The site on this response regulator transcription factor from Ignavibacteria posed a problem of mixed chemistry. Its helices displayed methionines and other nonpolar side chains beside charged residues and polar loops, so a binder had to cover greasy surface while accommodating groups that are costly to strip of water.

Target sequence: MRSLKILIADDYEPFRIELAEFLKSQEGFEVSAQVRDGLEAIALIPVLRPDIVLMDIGMPRLNGIEAARKIKEEFPHTKIVFVTVHEDVTYKAMAEMLHVDSYVCKSSLKQDLPKVLSEIKAGLLTNAD

Starting nanobody: QVQLVETGGGLVQAGGSLRLSCATSGFTFSRYIMGWYRQAPGKERELVASIFPDGIGNYADSVKGRFTISRDNAKNTISLEMNSLKPDDTAVYYCNIIDDSLRPGGNWGQGTQVTVSS

Predicted complex (target, then binder):
């Protein structure tokens, strides 16, 4: 079973580096790219073909939400996980409305992200058949 | 100073229709995702519809197929057309920007009351 490819989209470089380092300890996953906004993410998806996009929505112009809509429309097999500081129920409702695959708060990232990634990996193995 | 003014609420019988309107000012309306929220007595405010700058709307499951959100970027307004209203739709309805960084301190309008009788 090949490693699942992850693209990280977040405008704050220290967090992107920290997240990529954390993911090195997660078996079965590899970070294929890091980008700073949703437009860069959309441009790279057809080239890199990531299985999972970890996307911040707390960027100043809500680029993560707009990017998620476009990605779900054009690349429906690409899984999207919001990774954000926001715990506002509005953002969770938007994620549900857009059928985003999961929502993880940065404050509980070490506890929650591995569970989310394992669930996505299990679902991809089941649904690929 | 963001300003939001909701209008168009009222009392209607179940199965009826209403059209809500929201006038906005104090921000660059055409750049932001906007939403309609509602709050029933004793419940938390919930998002029921959202609309992107390009006019694409999204809906909570409870209102999908019955409500239509729209926007007029030239007039800085959003609207909510509500059809097939149910008693459970009874609430105060509010509009706002989805981005919480522009909603500090609970910058909400007064809302507009929708009451659906059986």
């Amino acid at each position: 079973m090949r490693s699942l490819k992850i693209l990280i989209a977040d405008d704050y470089e220290p967090f992107r580096i920290e997240l990529a380092e954390f993911l090195k300890s997660q078996e079965g996953f590899e970070v294929s790219a890091q980008v700073r906004d949703g437009l860069e993410a959309i441009a790279l998806i057809p080239v890199l073909r990531p299985d999972i996009v970890l996307m911040d929505i707390g960027m100043p112009r809500l680029n993560g939400i707009e990017a998620a809509r476009k990605i779900k429309e054009e690349f429906p097999h690409t899984k999207i996980v919001f990774v954000t500081v926001h715990e506002d129920v509005t953002y969770k409702a938007m994620a549900e409305m857009l059928h985003v695959d999961s929502y993880v708060c940065k404050s509980s990232l070490k506890q929650d992200l591995p569970k989310v990634l394992s669930e996505i990996k299990a679902g991809l193995l089941t649904n690929a058949d | 100073q963001v300003q939001l003014v909701e209008t168009g609420g009222g009392l209607v019988q179940a199965g009826g229709s209403l059209r809500l309107s929201c006038a906005t000012s104090g921000f660059t309306f055409s750049r932001y995702i906007m939403g309609w929220y509602r709050q029933a007595p004793g419940k938390e405010r919930e998002l029921v519809a959202s609309i992107f700058p390009d006019g694409i709307g999204n809906y909570a499951d409870s209102v999908k197929g019955r409500f239509t959100i729209s926007r007029d970027n030239a007039k800085n307004t959003i609207s909510l057309e509500m059809n097939s209203l149910k008693p459970d739709d009874t609430a105060v309805y509010y509009c706002n920007i989805i981005d919480d960084s522009l909603r500090p301190g609970g910058n909400w309008g007064q809302g507009t009351q929708v009451t659906v009788s059986s």

All structures were computed rather than measured, as was each verdict on whether a change helped, hurt or maintained binding. Each candidate was made from the working design, the best one up to that point, and compared with it.

## Candidate 1: position 50

The first change was serine 50 to leucine, in the binder's CDR2 loop, where the serine rested against target Met94. Predicted affinity fell. The variant could not be placed reliably on the target, so there were no contacts to explain the loss.

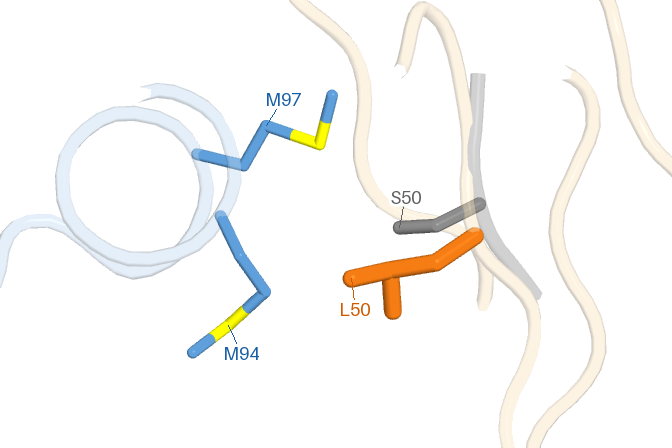
Serine 50 (gray) to leucine (orange), with target Met94 and Met97 in blue. Here and below, any dashes link polar atoms that lie close in one sampled model; the discussion ignores those that don't recur across predictions.

## Candidate 2: position 98

In CDR3, binder isoleucine 98, which lay against target Thr90 and Met94, was changed to leucine. This candidate came out far behind in the prediction, and its binding geometry was uncertain. The two side chains are isomers, which suggested that the position of the branch mattered here.

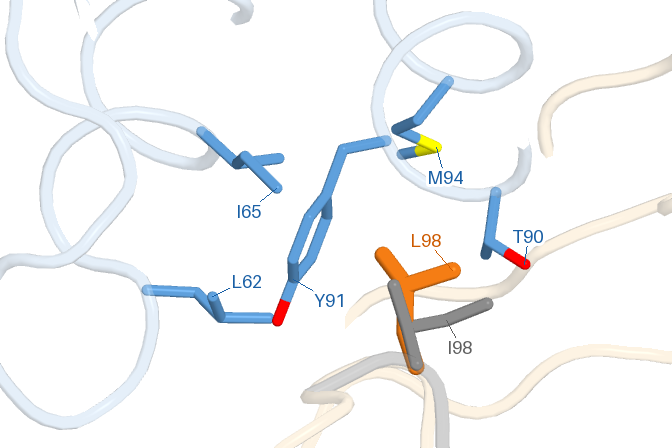
Binder isoleucine 98 to leucine, with target Leu62, Ile65, Thr90, Tyr91 and Met94.

## Candidate 3: position 100

Next came aspartate 100 to leucine, also in CDR3. The aspartate hydrogen-bonded to target His86 and Tyr91, and also met Tyr91 through packing and a backbone hydrogen bond, but it sat near the like charge of target Asp88.

Predicted binding was essentially unchanged, and the starting nanobody remained the working design. Leucine kept only the packing against Tyr91. Relief from charge repulsion may have offset the lost hydrogen bonds.

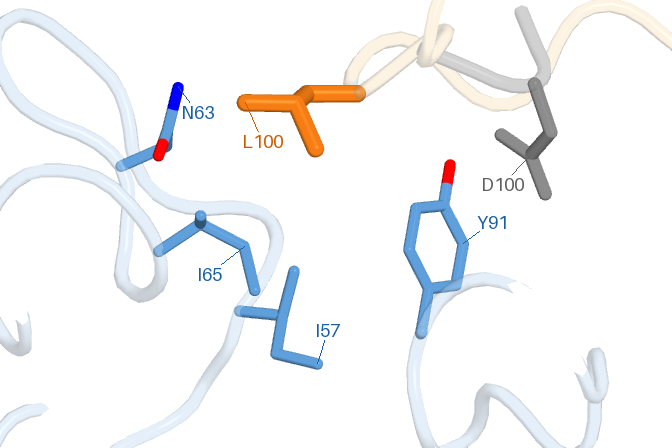
Aspartate 100 to leucine, with the old binder laid onto the new pose beside target Ile57, Asn63, Ile65 and Tyr91.

## Candidate 4: position 52

Phenylalanine 52 was changed to leucine. Its ring reached from CDR2 across target Ile65, Glu66, Arg69, Met94 and Leu98. The result was a much poorer predicted binder, with no dependable model of the complex. A smaller, nonplanar side chain probably could not bridge the helices as the ring had.

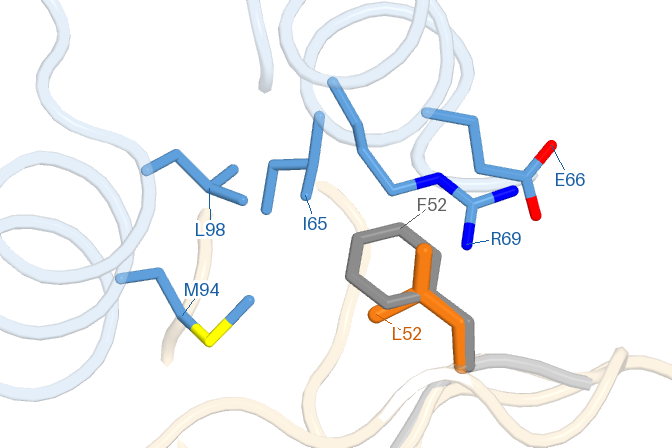
Phenylalanine 52 to leucine, with the variant laid onto the earlier pose beside target Ile65, Glu66, Arg69, Met94 and Leu98.

## Candidate 5: position 100

Aspartate 100 to valine again replaced the acid that bonded to target His86 and Tyr91 and lay near target Asp88. Predicted affinity rose, and this became the working design.

Val100 settled against target Ile57, Asn63, Ile65 and Tyr91. Removing the charge was unlikely to be the whole explanation, since leucine had done that too. The shorter, beta-branched valine apparently fitted a patch that leucine had not engaged.

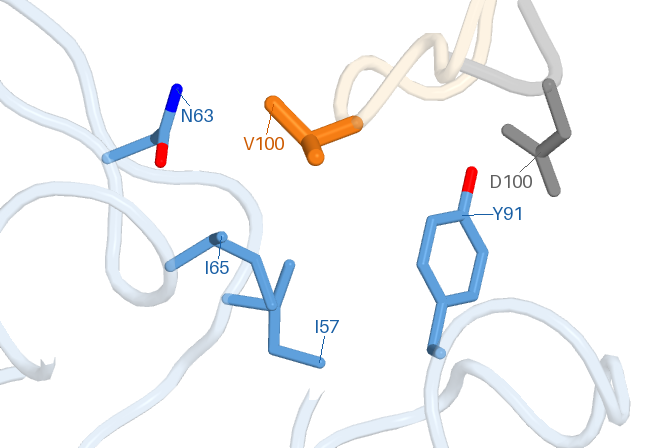
Aspartate 100 to valine, with the old binder laid onto the new pose beside target Ile57, Asn63, Ile65 and Tyr91.

## Candidate 6: position 52

Phenylalanine 52 to tyrosine added a hydroxyl to the ring lying among target Ile65, Glu66, Arg69, Met94 and Leu98. The change was predicted to weaken binding greatly, and no trustworthy placement emerged. The hydroxyl may have lacked either room or a hydrogen-bonding partner.

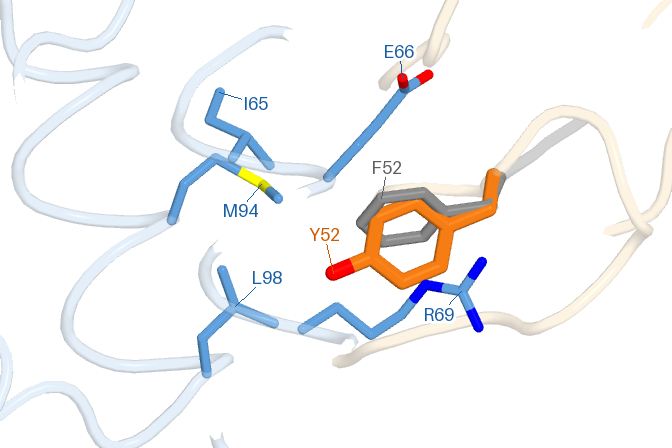
Phenylalanine 52 to tyrosine, with target Ile65, Glu66, Arg69, Met94 and Leu98.

## Candidate 7: position 52

Phenylalanine 52 to leucine recurred, now with Val100 in the binder and the ring still spanning the same target residues. Predicted affinity dropped steeply, again without a well-defined complex. The gain in CDR3 did not appear to have made the ring dispensable.

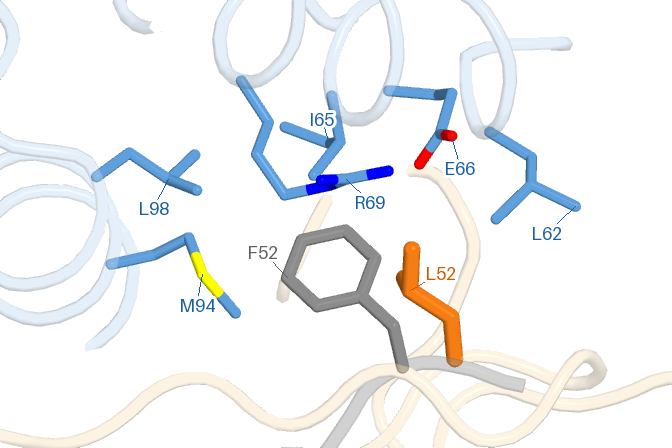
Phenylalanine 52 to leucine, with target Leu62, Ile65, Glu66, Arg69, Met94 and Leu98.

## Candidate 8: position 50

Serine 50 to arginine put a long, charged side chain where a small one had touched target Met94. The candidate finished far behind in the prediction. Its position on the target was unresolved, but burying a charge against methionine would plausibly be costly.

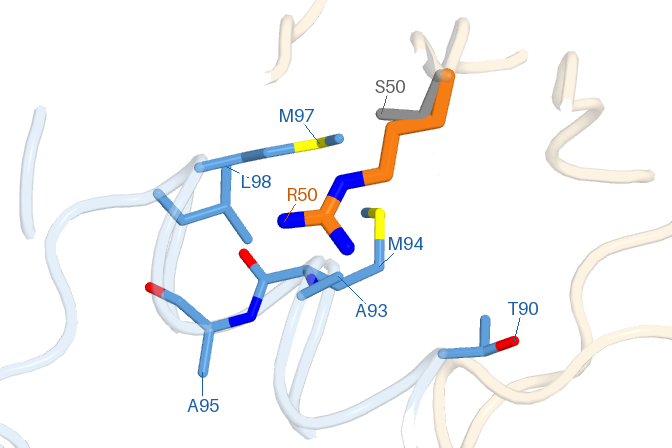
Serine 50 to arginine, with the variant laid onto the earlier pose beside target Thr90, Ala93, Met94, Ala95, Met97 and Leu98.

## Candidate 9: position 58

Asparagine 58, a CDR2 residue in contact with target Met97, was changed to leucine. This was a better predicted binder, and Leu58 joined Val100 in the working design.

Leucine kept the Met97 contact and also reached target Leu98, which binder Phe52 ceased to touch in this model. A hydrocarbon side chain likely suited these nonpolar neighbours better than an amide did.

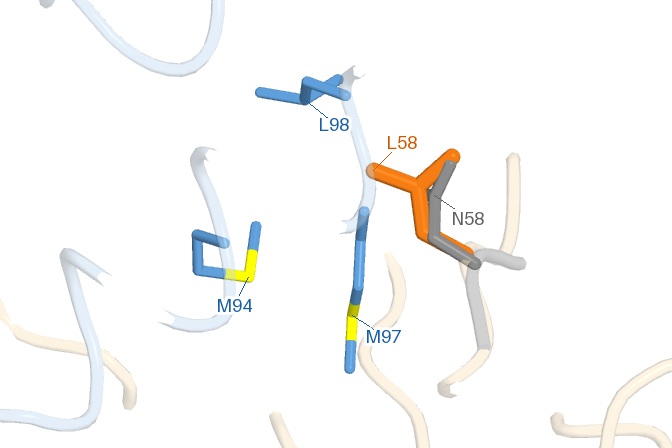
Asparagine 58 to leucine, with target Met94, Met97 and Leu98.

## Candidate 10: position 54

Aspartate 54 to tyrosine replaced the CDR2 acid that formed a salt bridge with target Arg69. Predicted affinity fell sharply, and the model gave no reliable arrangement of the partners. Aromatic rings can stack on arginine, but here that seemed no substitute for a charge pair.

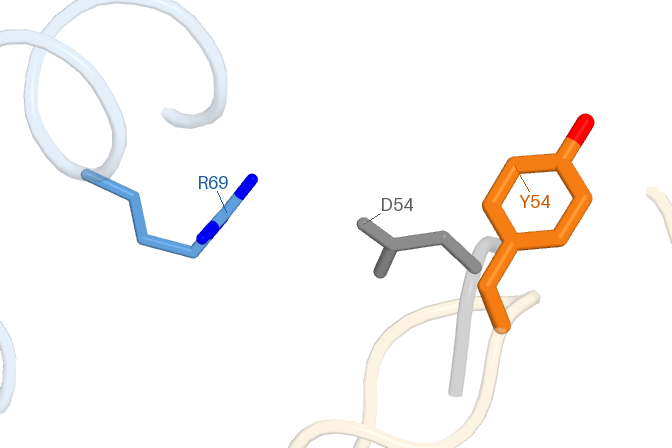
Aspartate 54 to tyrosine, with target Arg69.

## Candidate 11: position 99

Aspartate 99 to lysine reversed a charge in CDR3, at a residue then linked to target Tyr91 by a backbone hydrogen bond. The candidate came out behind in the prediction. The backbone bond survived, but binder Ile33 lost contact with target Ile65, so the cost may have been indirect, through a shift in how the loops sat.

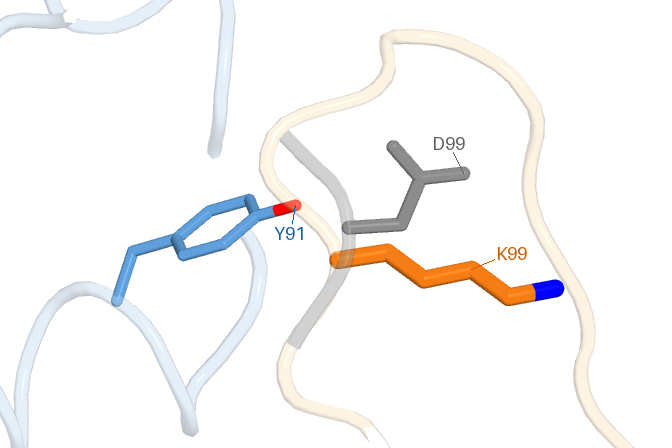
Aspartate 99 to lysine, with target Tyr91.

## Candidate 12: position 54

Aspartate 54 to serine exchanged the salt-bridge partner of target Arg69 for a small, neutral residue. Binding was predicted to weaken severely.

Serine made no persistent contact with the target, and binder Val100 no longer touched target Ile57. With both a bulky and a small replacement faring badly, the missing negative charge was the likeliest common cause.

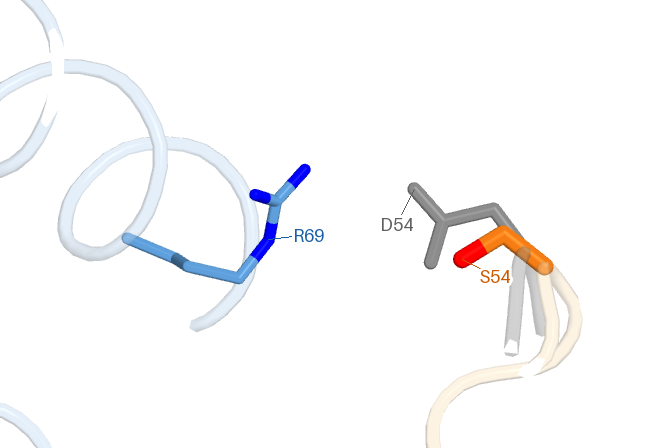
Aspartate 54 to serine, with target Arg69.

## Candidate 13: position 101

Serine 101 in CDR3, which only grazed target His86 and Tyr91, was changed to leucine. The prediction was about level, and the change was not kept. Leucine merely brushed target Met59, suggesting a position too peripheral to bury the added surface.

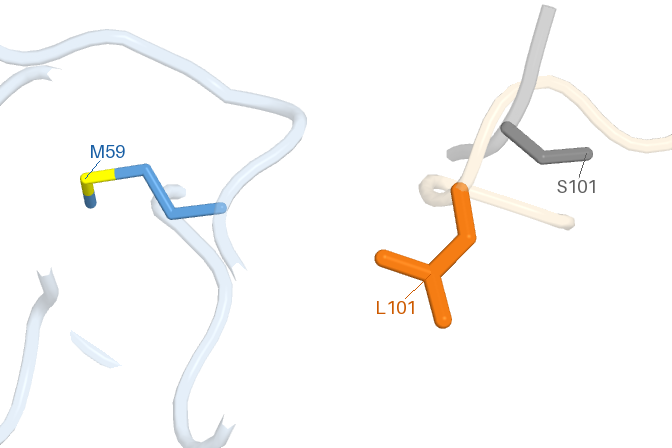
Serine 101 to leucine, with target Met59.

## Candidate 14: position 33

Isoleucine 33 to arginine altered the CDR1 residue that leaned on target Ile65. This made a far poorer predicted binder, for which no convincing complex was found. A long cation was probably ill suited to this nonpolar contact, although size and charge could not be separated.

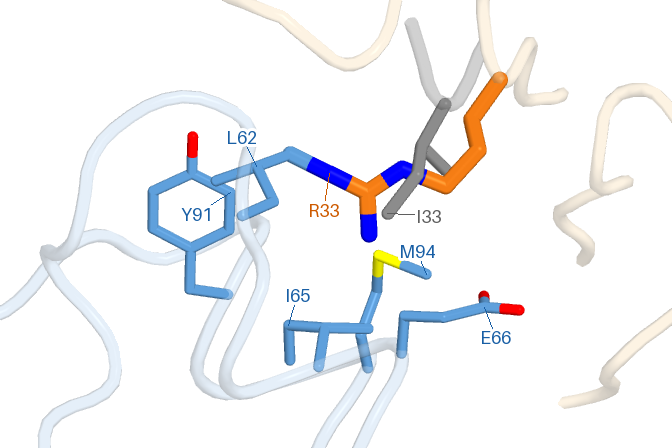
Isoleucine 33 to arginine, with target Leu62, Ile65, Glu66, Tyr91 and Met94.

## Candidate 15: position 50

Serine 50, still resting against target Met94, was changed to phenylalanine. The change was predicted to strengthen binding and was carried forward with Leu58 and Val100.

The ring covered target Met94, Met97 and Leu98. Meanwhile binder Leu47 and Phe52 gave up their contacts with Met94, and binder Tyr37 lost its hydrogen bond to target Thr90. Aromatic faces pair well with methionine, which may explain why phenylalanine helped where leucine had not, though leucine had been tried only in the starting nanobody.

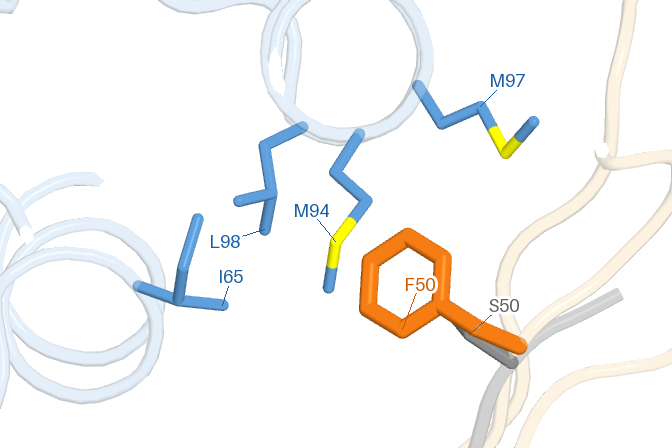
Serine 50 to phenylalanine, with target Ile65, Met94, Met97 and Leu98.

## Candidate 16: position 59

Tyrosine 59 to arginine changed a CDR2 residue in glancing contact with target Met97. Predicted affinity held roughly steady, so the working design kept its tyrosine. Arginine was just as marginal a neighbour of Met97, and a new contact between binder Pro104 and target Tyr91 brought no evident benefit.

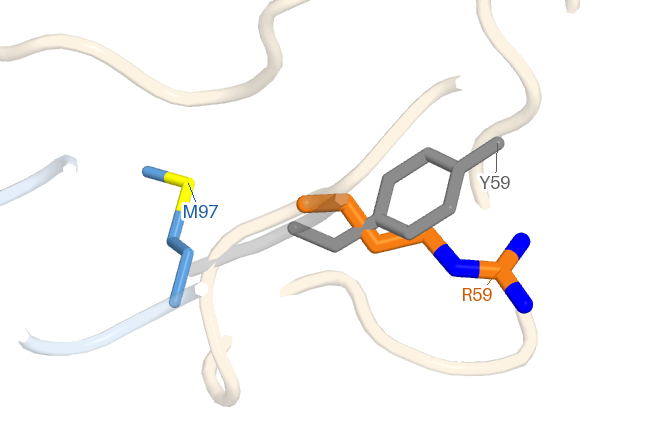
Tyrosine 59 to arginine, with target Met97.

## Candidate 17: position 50

Phenylalanine 50 to tryptophan enlarged the ring that lay over target Met94, Met97 and Leu98. Predicted affinity fell, and phenylalanine stayed. Tryptophan retained Met94 and Leu98 but traded Met97 for target Ile65, perhaps because the larger ring had to sit in a less favorable orientation.

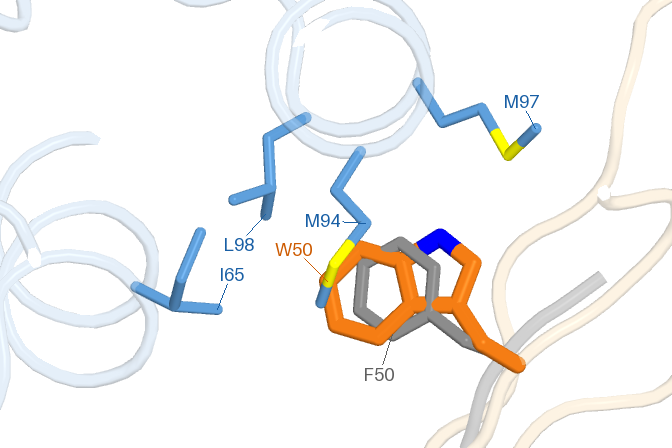
Phenylalanine 50 to tryptophan, with target Ile65, Met94, Met97 and Leu98.

## The resulting design

Candidate 15 was the best overall and came out far ahead of the starting nanobody in the prediction, with a confidently modelled interface. It combined serine 50 to phenylalanine, asparagine 58 to leucine and aspartate 100 to valine.

Final sequence: QVQLVETGGGLVQAGGSLRLSCATSGFTFSRYIMGWYRQAPGKERELVAFIFPDGIGLYADSVKGRFTISRDNAKNTISLEMNSLKPDDTAVYYCNIIDVSLRPGGNWGQGTQVTVSS

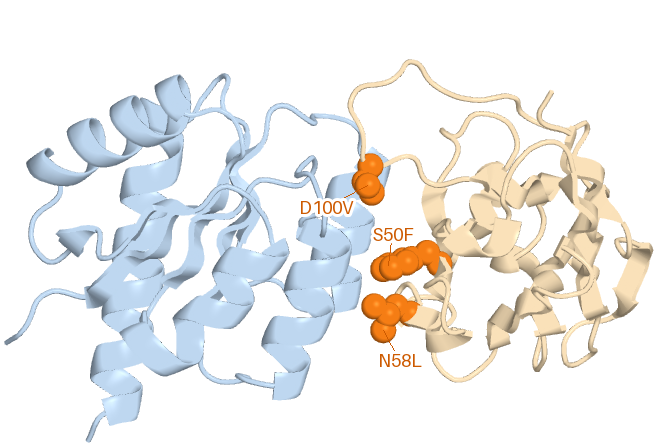
The final complex, with the target pale blue, the binder pale orange and the side chains that differ from the start as orange spheres.

## What the target wanted

The predictions favored closely fitted nonpolar side chains over target Met94, Met97 and Leu98: phenylalanine at binder position 50, leucine at 58 and isoleucine at 98. Binder Ile33 and Phe52 linked this patch to target Ile65, with Phe52 touching Leu98 again in the final model. At binder position 100 they favored a compact valine, which ended up against target Ile57 and Asn63, and at 54 an aspartate paired with target Arg69.

They disfavored arginine at binder positions 33 and 50, lysine at 99 and loss of the acid at 54, while the changes at peripheral positions 59 and 101 made little difference. Hydrophobicity alone was not enough, since leucine at 50, 52 or 98, tyrosine at 52 and tryptophan at 50 all lowered predicted affinity. The best predicted binder matched side-chain shape to each nonpolar patch and kept the salt bridge beside them.